Redesigning a nanobody against a DM2 domain-containing protein

The site on this DM2 domain-containing protein posed a problem of mixed chemistry. Its helices exposed methionines, a valine and a tryptophan, with lysines and arginines close by, so a binder had to cover greasy surface without burying an unpaired charge. All structures and binding effects described here were computed, and none was measured.

The target sequence was MKPLPVSPALKKFVGAPEVSRPEAVKKIWDHIKSNNLQNPANKREIRCDDKLKSIFDGKETVGMMEIAELKACGILDKENSHI

The starting binder, a 126-residue nanobody, was QVQLVESGGGLVQPGGSLRLSCAASGSISSYNSMGWYRQAPGKQRELVAHISGGGRTNYADSVKGRFTISRDNAKNTVYLQMNSLKPEDTAVYYCNEWAYRWDDEEGTLVEAYDSWGQGTQVTVSS

Numbering runs sequentially along each chain rather than by an antibody scheme. In the starting model, the binder's CDR3 lay across target Arg21, Pro22, Val25, Trp29, Met64 and Ala68, while its framework met target Met1 and Leu4. Every edit was in the binder, and each mutant was built on and compared with the current lead, initially this starting design.

The first mutant was Ser30Arg + Tyr100Pro. Ser30 in CDR1 had no steady contact, whereas Tyr100 in CDR3 packed against target Val25, Met64, Ile67 and Ala68 and hydrogen-bonded to Trp29. The calculation strongly disfavored the pair. No reliable pose emerged, so contacts could not be read. Proline restricts the backbone and may have distorted CDR3, though the arginine could also have contributed.

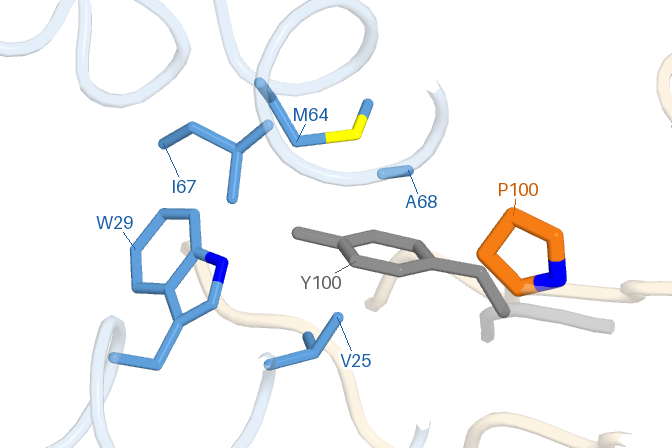
Tyr100Pro with target Val25, Trp29, Met64, Ile67 and Ala68, showing the old side chain in gray, the new one in orange and target residues in blue. The close-ups each come from a single predicted structure, whose polar contacts are dashed; the description keeps to bonds found in a majority of the models.

Asn58Gln + Ala112Glu changed a CDR2 residue with no regular partner and a CDR3 alanine resting on target Pro22. It scored below the current lead. Gln58 reached target Leu76, but Glu112 found no partner, and in the shifted pose binder Trp98 left Pro22 and Val25. A carboxylate was probably a poor match for that nonpolar patch.

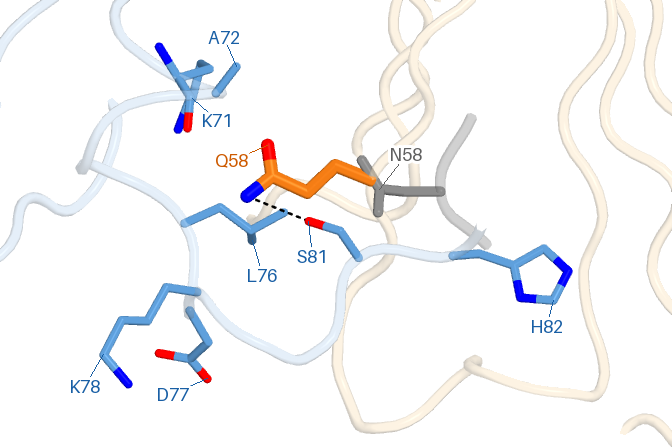
Asn58Gln with target Lys71, Leu76, Ser81, His82 and neighboring residues.

Arg56Lys + Tyr100Val altered a CDR2 arginine lying near the like charge of target Lys71, along with the tyrosine spanning Val25, Trp29, Met64, Ile67 and Ala68. This was a predicted gain, and both edits entered the current lead. Lys56 made no steady contact, Val100 touched only Ala68, and binder Leu109 picked up target Lys26. Relief of repulsion or an easier fit for the loop might have helped, but the edits were not separated. The tyrosine's many contacts were evidently dispensable.

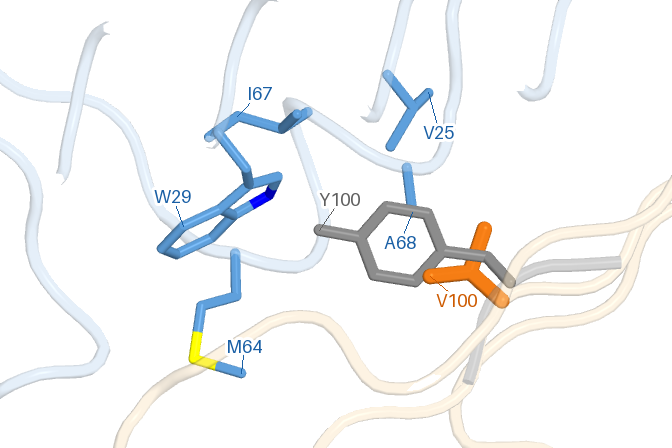
Tyr100Val with target Val25, Trp29, Met64, Ile67 and Ala68.

Next came Tyr31Ser + Tyr59Trp. In the current lead, Tyr31 of CDR1 lay against target Met65, Ala68 and Glu69, while Tyr59 of CDR2 had no lasting contact. The mutant was disfavored. Trp59 reached target His82, but Ser31 only grazed Met65, suggesting that serine was too small to cover that stretch of helix.

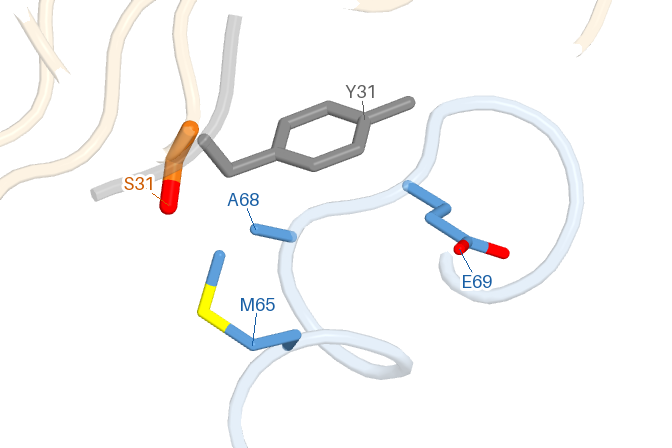
Tyr31Ser with target Met65, Ala68 and Glu69.

Tyr31Trp + Asp104Asn enlarged the ring on that helix and neutralized a CDR3 aspartate paired with target Arg44. The mutant scored about level with the current lead and was not kept. Trp31 retained all three of the tyrosine's partners. Asn104 hardly reached Arg44, but the pose moved and binder Lys56 formed a salt bridge with target Glu69, so gains and losses may have cancelled.

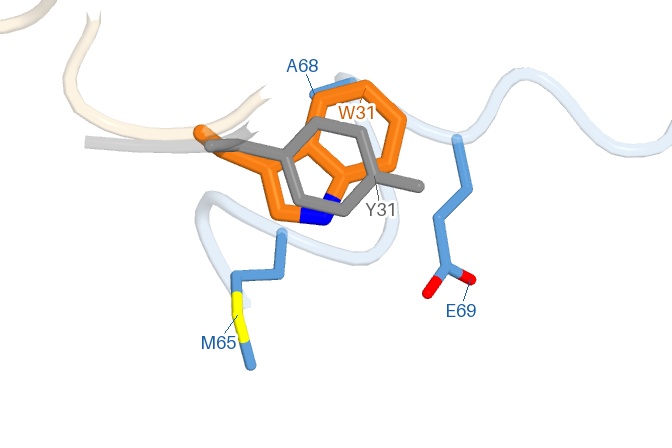
Tyr31Trp with target Met65, Ala68 and Glu69.

Val100Phe + Glu105Asp replaced the valine on target Ala68 and shortened a CDR3 glutamate that brushed Lys43. The result was a predicted loss. Phe100 added Met65 and Asp105 made a backbone hydrogen bond to Lys43, but the binder shifted and its Tyr31 lost Ala68 and Glu69. The larger side chain may have competed with Tyr31 for the same surface.

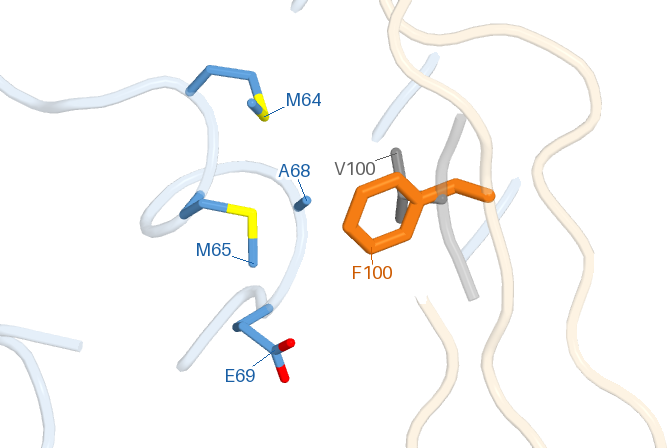
Val100Phe with target Met64, Met65, Ala68 and Glu69.

Tyr31Asp + Gly107Leu changed the tyrosine on Met65, Ala68 and Glu69 and a CDR3 glycine whose backbone hydrogen-bonded to target Lys33 and Gln38. It scored below the current lead. Leu107 packed against target Lys43, Arg44 and Met64, with a backbone hydrogen bond to Trp29, while the salt bridge from binder Asp104 disappeared. Asp31 held nothing, perhaps repelled by Glu69, and that could have masked any benefit from the leucine.

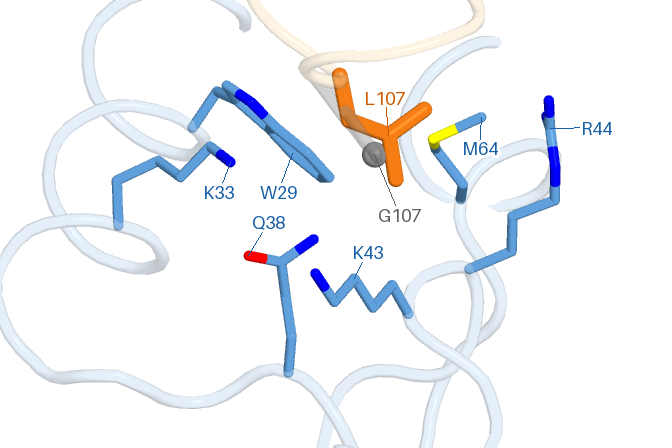
Gly107Leu with target Trp29, Lys33, Gln38, Lys43, Arg44 and Met64.

Trp98Pro + Thr108Asp lay wholly within CDR3. Trp98 covered target Arg21, Pro22 and Val25 and hydrogen-bonded to the Ala68 backbone, while Thr108 skimmed Trp29 and Lys33. The predicted loss was large. Asp108 hydrogen-bonded to Trp29, but Pro98 kept only Arg21, and binder Tyr31 slipped off Ala68 and Glu69. Removing an indole that bridged two helices was the likelier cause.

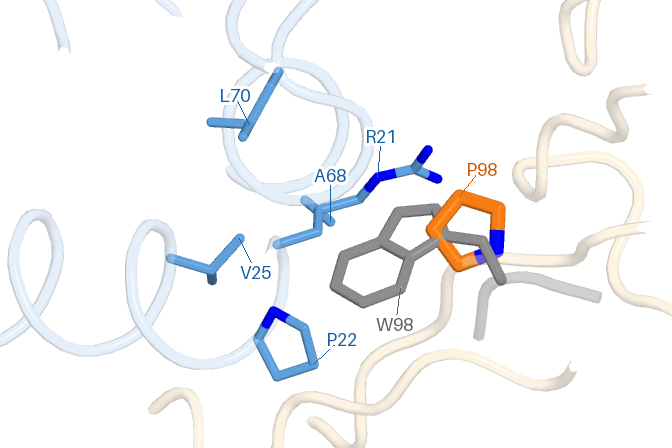
Trp98Pro with target Arg21, Pro22, Val25, Ala68 and Leu70.

Tyr31Arg + Glu106Ala put a positive charge in place of the ring on Met65, Ala68 and Glu69, and trimmed a CDR3 glutamate with a backbone hydrogen bond to target Lys33. The calculation disfavored it. The pose changed, Ala106 only brushed Lys43, and Arg31 engaged nothing steadily, not even Glu69. An opposite charge apparently could not replace ring packing there.

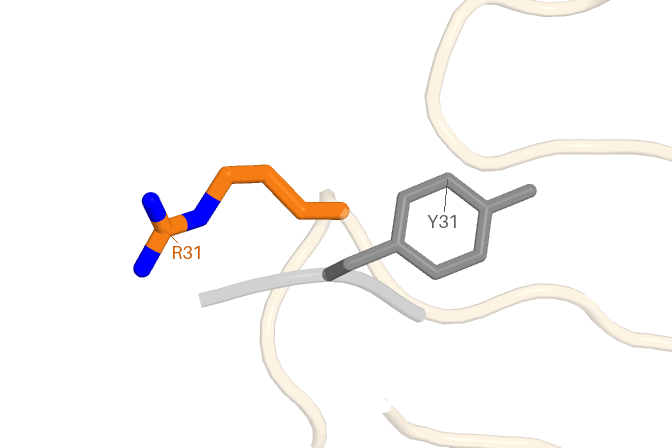
Tyr31Arg, with the old binder laid onto the new pose and no target residue near enough to draw.

Tyr31Phe + Asp104Glu removed the hydroxyl from that same ring and lengthened the acid paired with target Arg44. This mutant scored below the current lead. Glu104 preserved the salt bridge, whereas Phe31 held Met65 alone. The hydroxyl may have helped seat the ring against Ala68 and Glu69, although a cost from the longer acid could not be excluded.

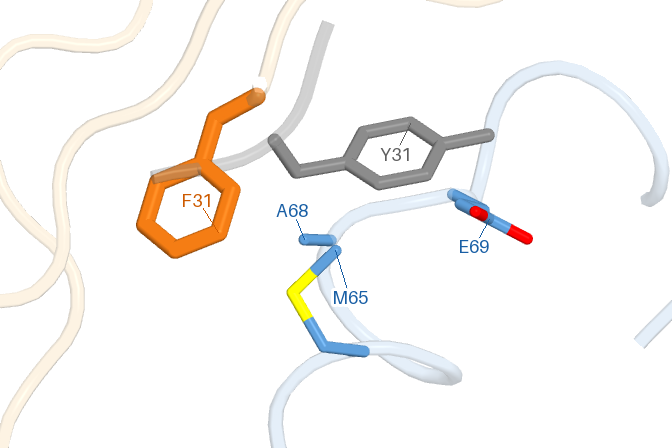
Tyr31Phe with target Met65, Ala68 and Glu69.

Tyr31Thr + Tyr59Asp exchanged two tyrosines, the first on Met65, Ala68 and Glu69 and the second free of steady contacts. A predicted loss followed. Neither new residue engaged the target, and CDR3 lost contacts with target Lys26 and Lys33. Threonine, like serine, was probably too short.

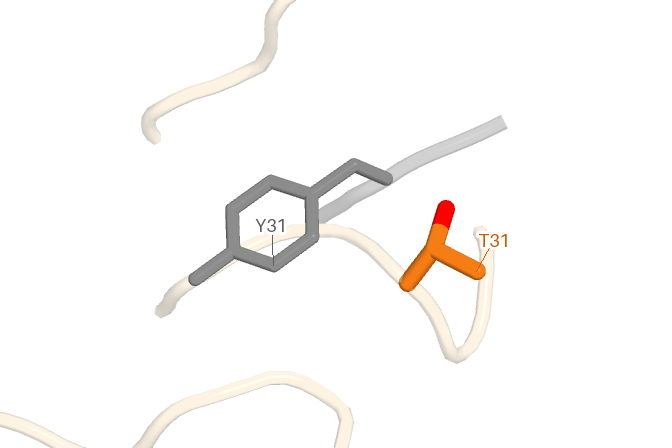
Tyr31Thr, with the old binder superposed on the new pose and no target residue within drawing range.

Tyr31His + Leu109Met combined a smaller ring at that helix with a change to the CDR3 leucine lying on target Val25, Lys26 and Trp29. It scored far below the current lead. His31 touched Met64 and Met65 instead of reaching Ala68 and Glu69, and Met109 kept Val25 and Trp29. These modest contact changes did not explain so large a drop.

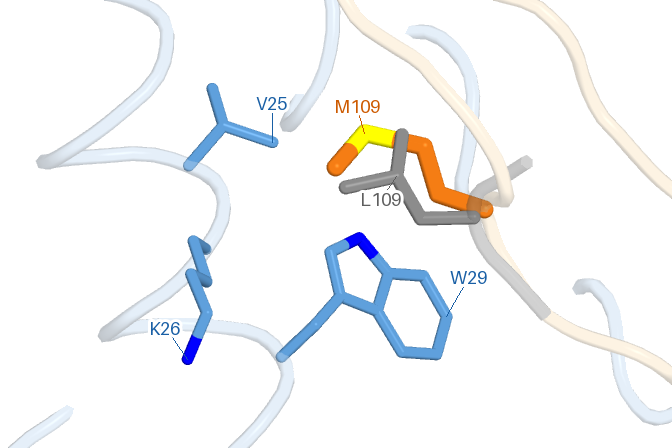
Leu109Met with target Val25, Lys26 and Trp29.

Gly107Phe + Thr108Asp altered the glycine bonded through its backbone to target Lys33 and Gln38, and the threonine skimming Trp29 and Lys33. The calculation favored this mutant, which became the current lead. Phe107 packed on Lys43, Arg44 and Met64 and made a backbone hydrogen bond to Trp29. Asp108 paired with Lys33 and binder Glu106 with Lys43, while Asp104 released Arg44. The ring plausibly covered the nonpolar stems of the basic residues while acids met the lysine tips. Similar edits had appeared in disfavored mutants, but alongside the loss of Tyr31 or Trp98.

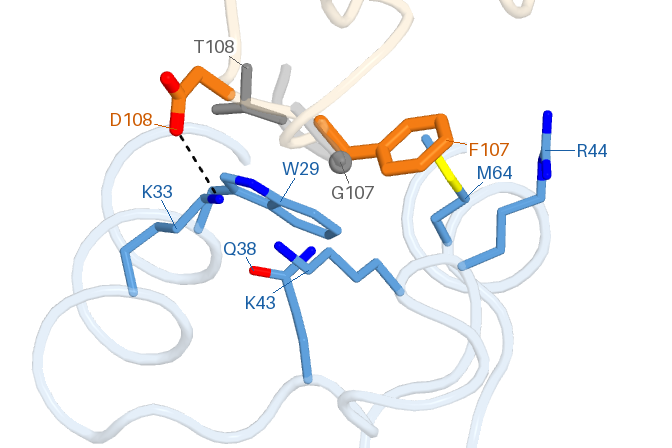
Gly107Phe + Thr108Asp with target Trp29, Lys33, Gln38, Lys43, Arg44 and Met64.

Tyr31Leu + Asp108Ser removed both the ring on Met65, Ala68 and Glu69 and the acid paired with target Lys33. It was disfavored. Leu31 made no steady contact, suggesting that hydrophobicity alone was insufficient. Ser108 merely grazed Trp29 and Lys33, and binder Glu106 lost its salt bridge to Lys43, although Asp104 regained Arg44.

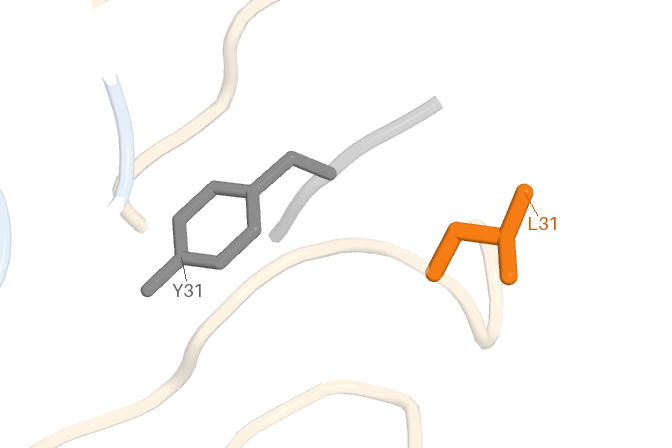
Tyr31Leu, with the old binder laid onto the new pose and no target residue close enough to show.

Trp98Ser + Asp114Ala changed the indole spanning target Arg21, Pro22, Val25 and Ala68, and a CDR3 aspartate that paired with Arg21 and touched Pro22. The calculation strongly disfavored it. Ser98 made only glancing contacts, Ala114 kept just Pro22, and in the altered pose binder Asn96 lost its hydrogen bond to Arg21. Stripping both packing and polar partners from that arginine probably loosened the interface.

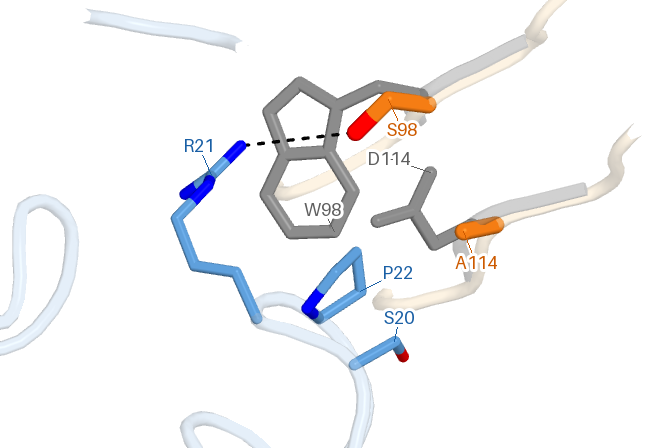
Trp98Ser + Asp114Ala with target Ser20, Arg21 and Pro22, the old binder laid onto the new pose.

Lys56Tyr + Trp98Met replaced an unengaged lysine and the same bridging indole. This was a predicted loss. Tyr56 found no partner. Met98 still covered target Arg21, Pro22 and Val25 but lacked the hydrogen bond to the Ala68 backbone, and framework contacts with Met1, Lys2 and Leu76 vanished. Methionine seemed to supply only part of what tryptophan had.

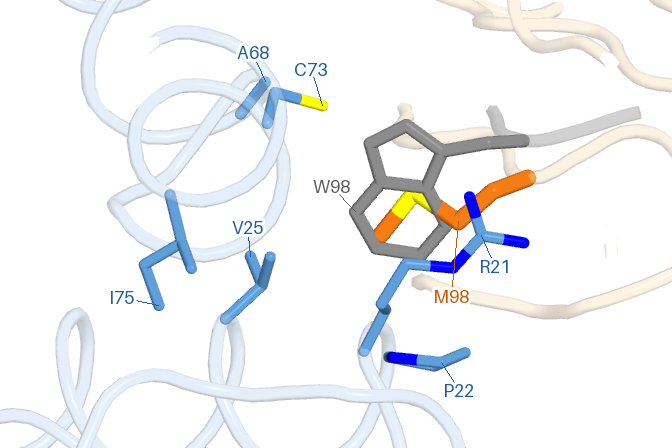
Trp98Met with target Arg21, Pro22, Val25, Ala68, Cys73 and Ile75.

Lys56Arg + Leu109Asn restored the original arginine in place of the unengaged lysine and put a polar residue where leucine lay on target Val25, Lys26 and Trp29. It scored above the current lead and replaced it. Arg56 again sat near Lys71 and Asn109 had no steady partner, so their own contacts did not explain the gain. The pose shifted, however, with binder Glu105 pairing with Arg44, Glu106 packing on Lys43 and Phe107 packing on Trp29. The benefit may have come from this resettling of CDR3.

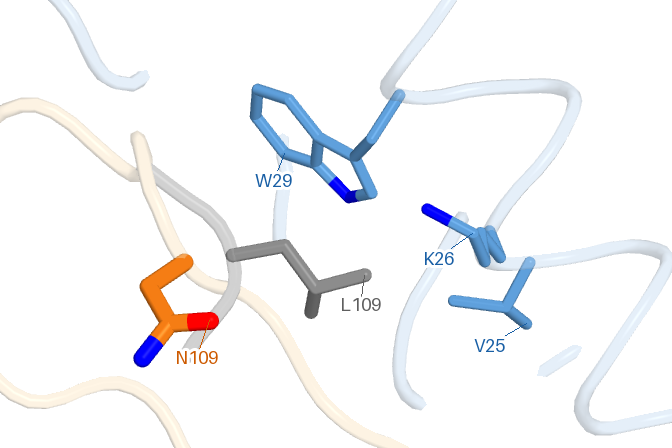
Leu109Asn with target Val25, Lys26 and Trp29.

That mutant was the best overall, scoring far above the start with a confidently predicted interface. Its net edits were Tyr100Val + Gly107Phe + Thr108Asp + Leu109Asn.

The final sequence was QVQLVESGGGLVQPGGSLRLSCAASGSISSYNSMGWYRQAPGKQRELVAHISGGGRTNYADSVKGRFTISRDNAKNTVYLQMNSLKPEDTAVYYCNEWAVRWDDEEFDNVEAYDSWGQGTQVTVSS

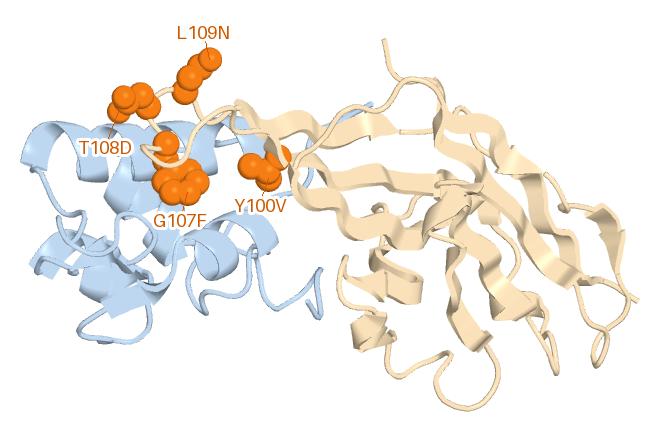
The whole final complex, with the target in pale blue, the binder in pale orange and side chains differing from the start as orange spheres.

Because edits always came in pairs, the preferences at single positions remain inferences. The predictions favored tryptophan at binder position 98, bridging target Arg21, Pro22 and Val25 to the Ala68 backbone, with Asn96 and Asp114 satisfying Arg21. Position 31 suited a large aromatic with a polar group, tyrosine or possibly tryptophan, across Met65, Ala68 and Glu69. Valine sufficed at 100, with binder Trp102 covering Met64 and Met65. At the basic patch, the favored arrangement was phenylalanine at 107 among acids at 105, 106 and 108, which met target Arg44, Lys43 and Lys33 respectively. Position 109 needed no hydrophobic contact, and framework Tyr37, Arg45, Tyr94 and Trp116 held the target's N-terminus.

The calculations argued against proline at 98 or 100, other replacements for Trp98, nonaromatic residues or smaller rings at 31, and an acid at 112 beside target Pro22. They favored keeping the aromatic anchors and pairing the target's positive charges over simply adding contacts.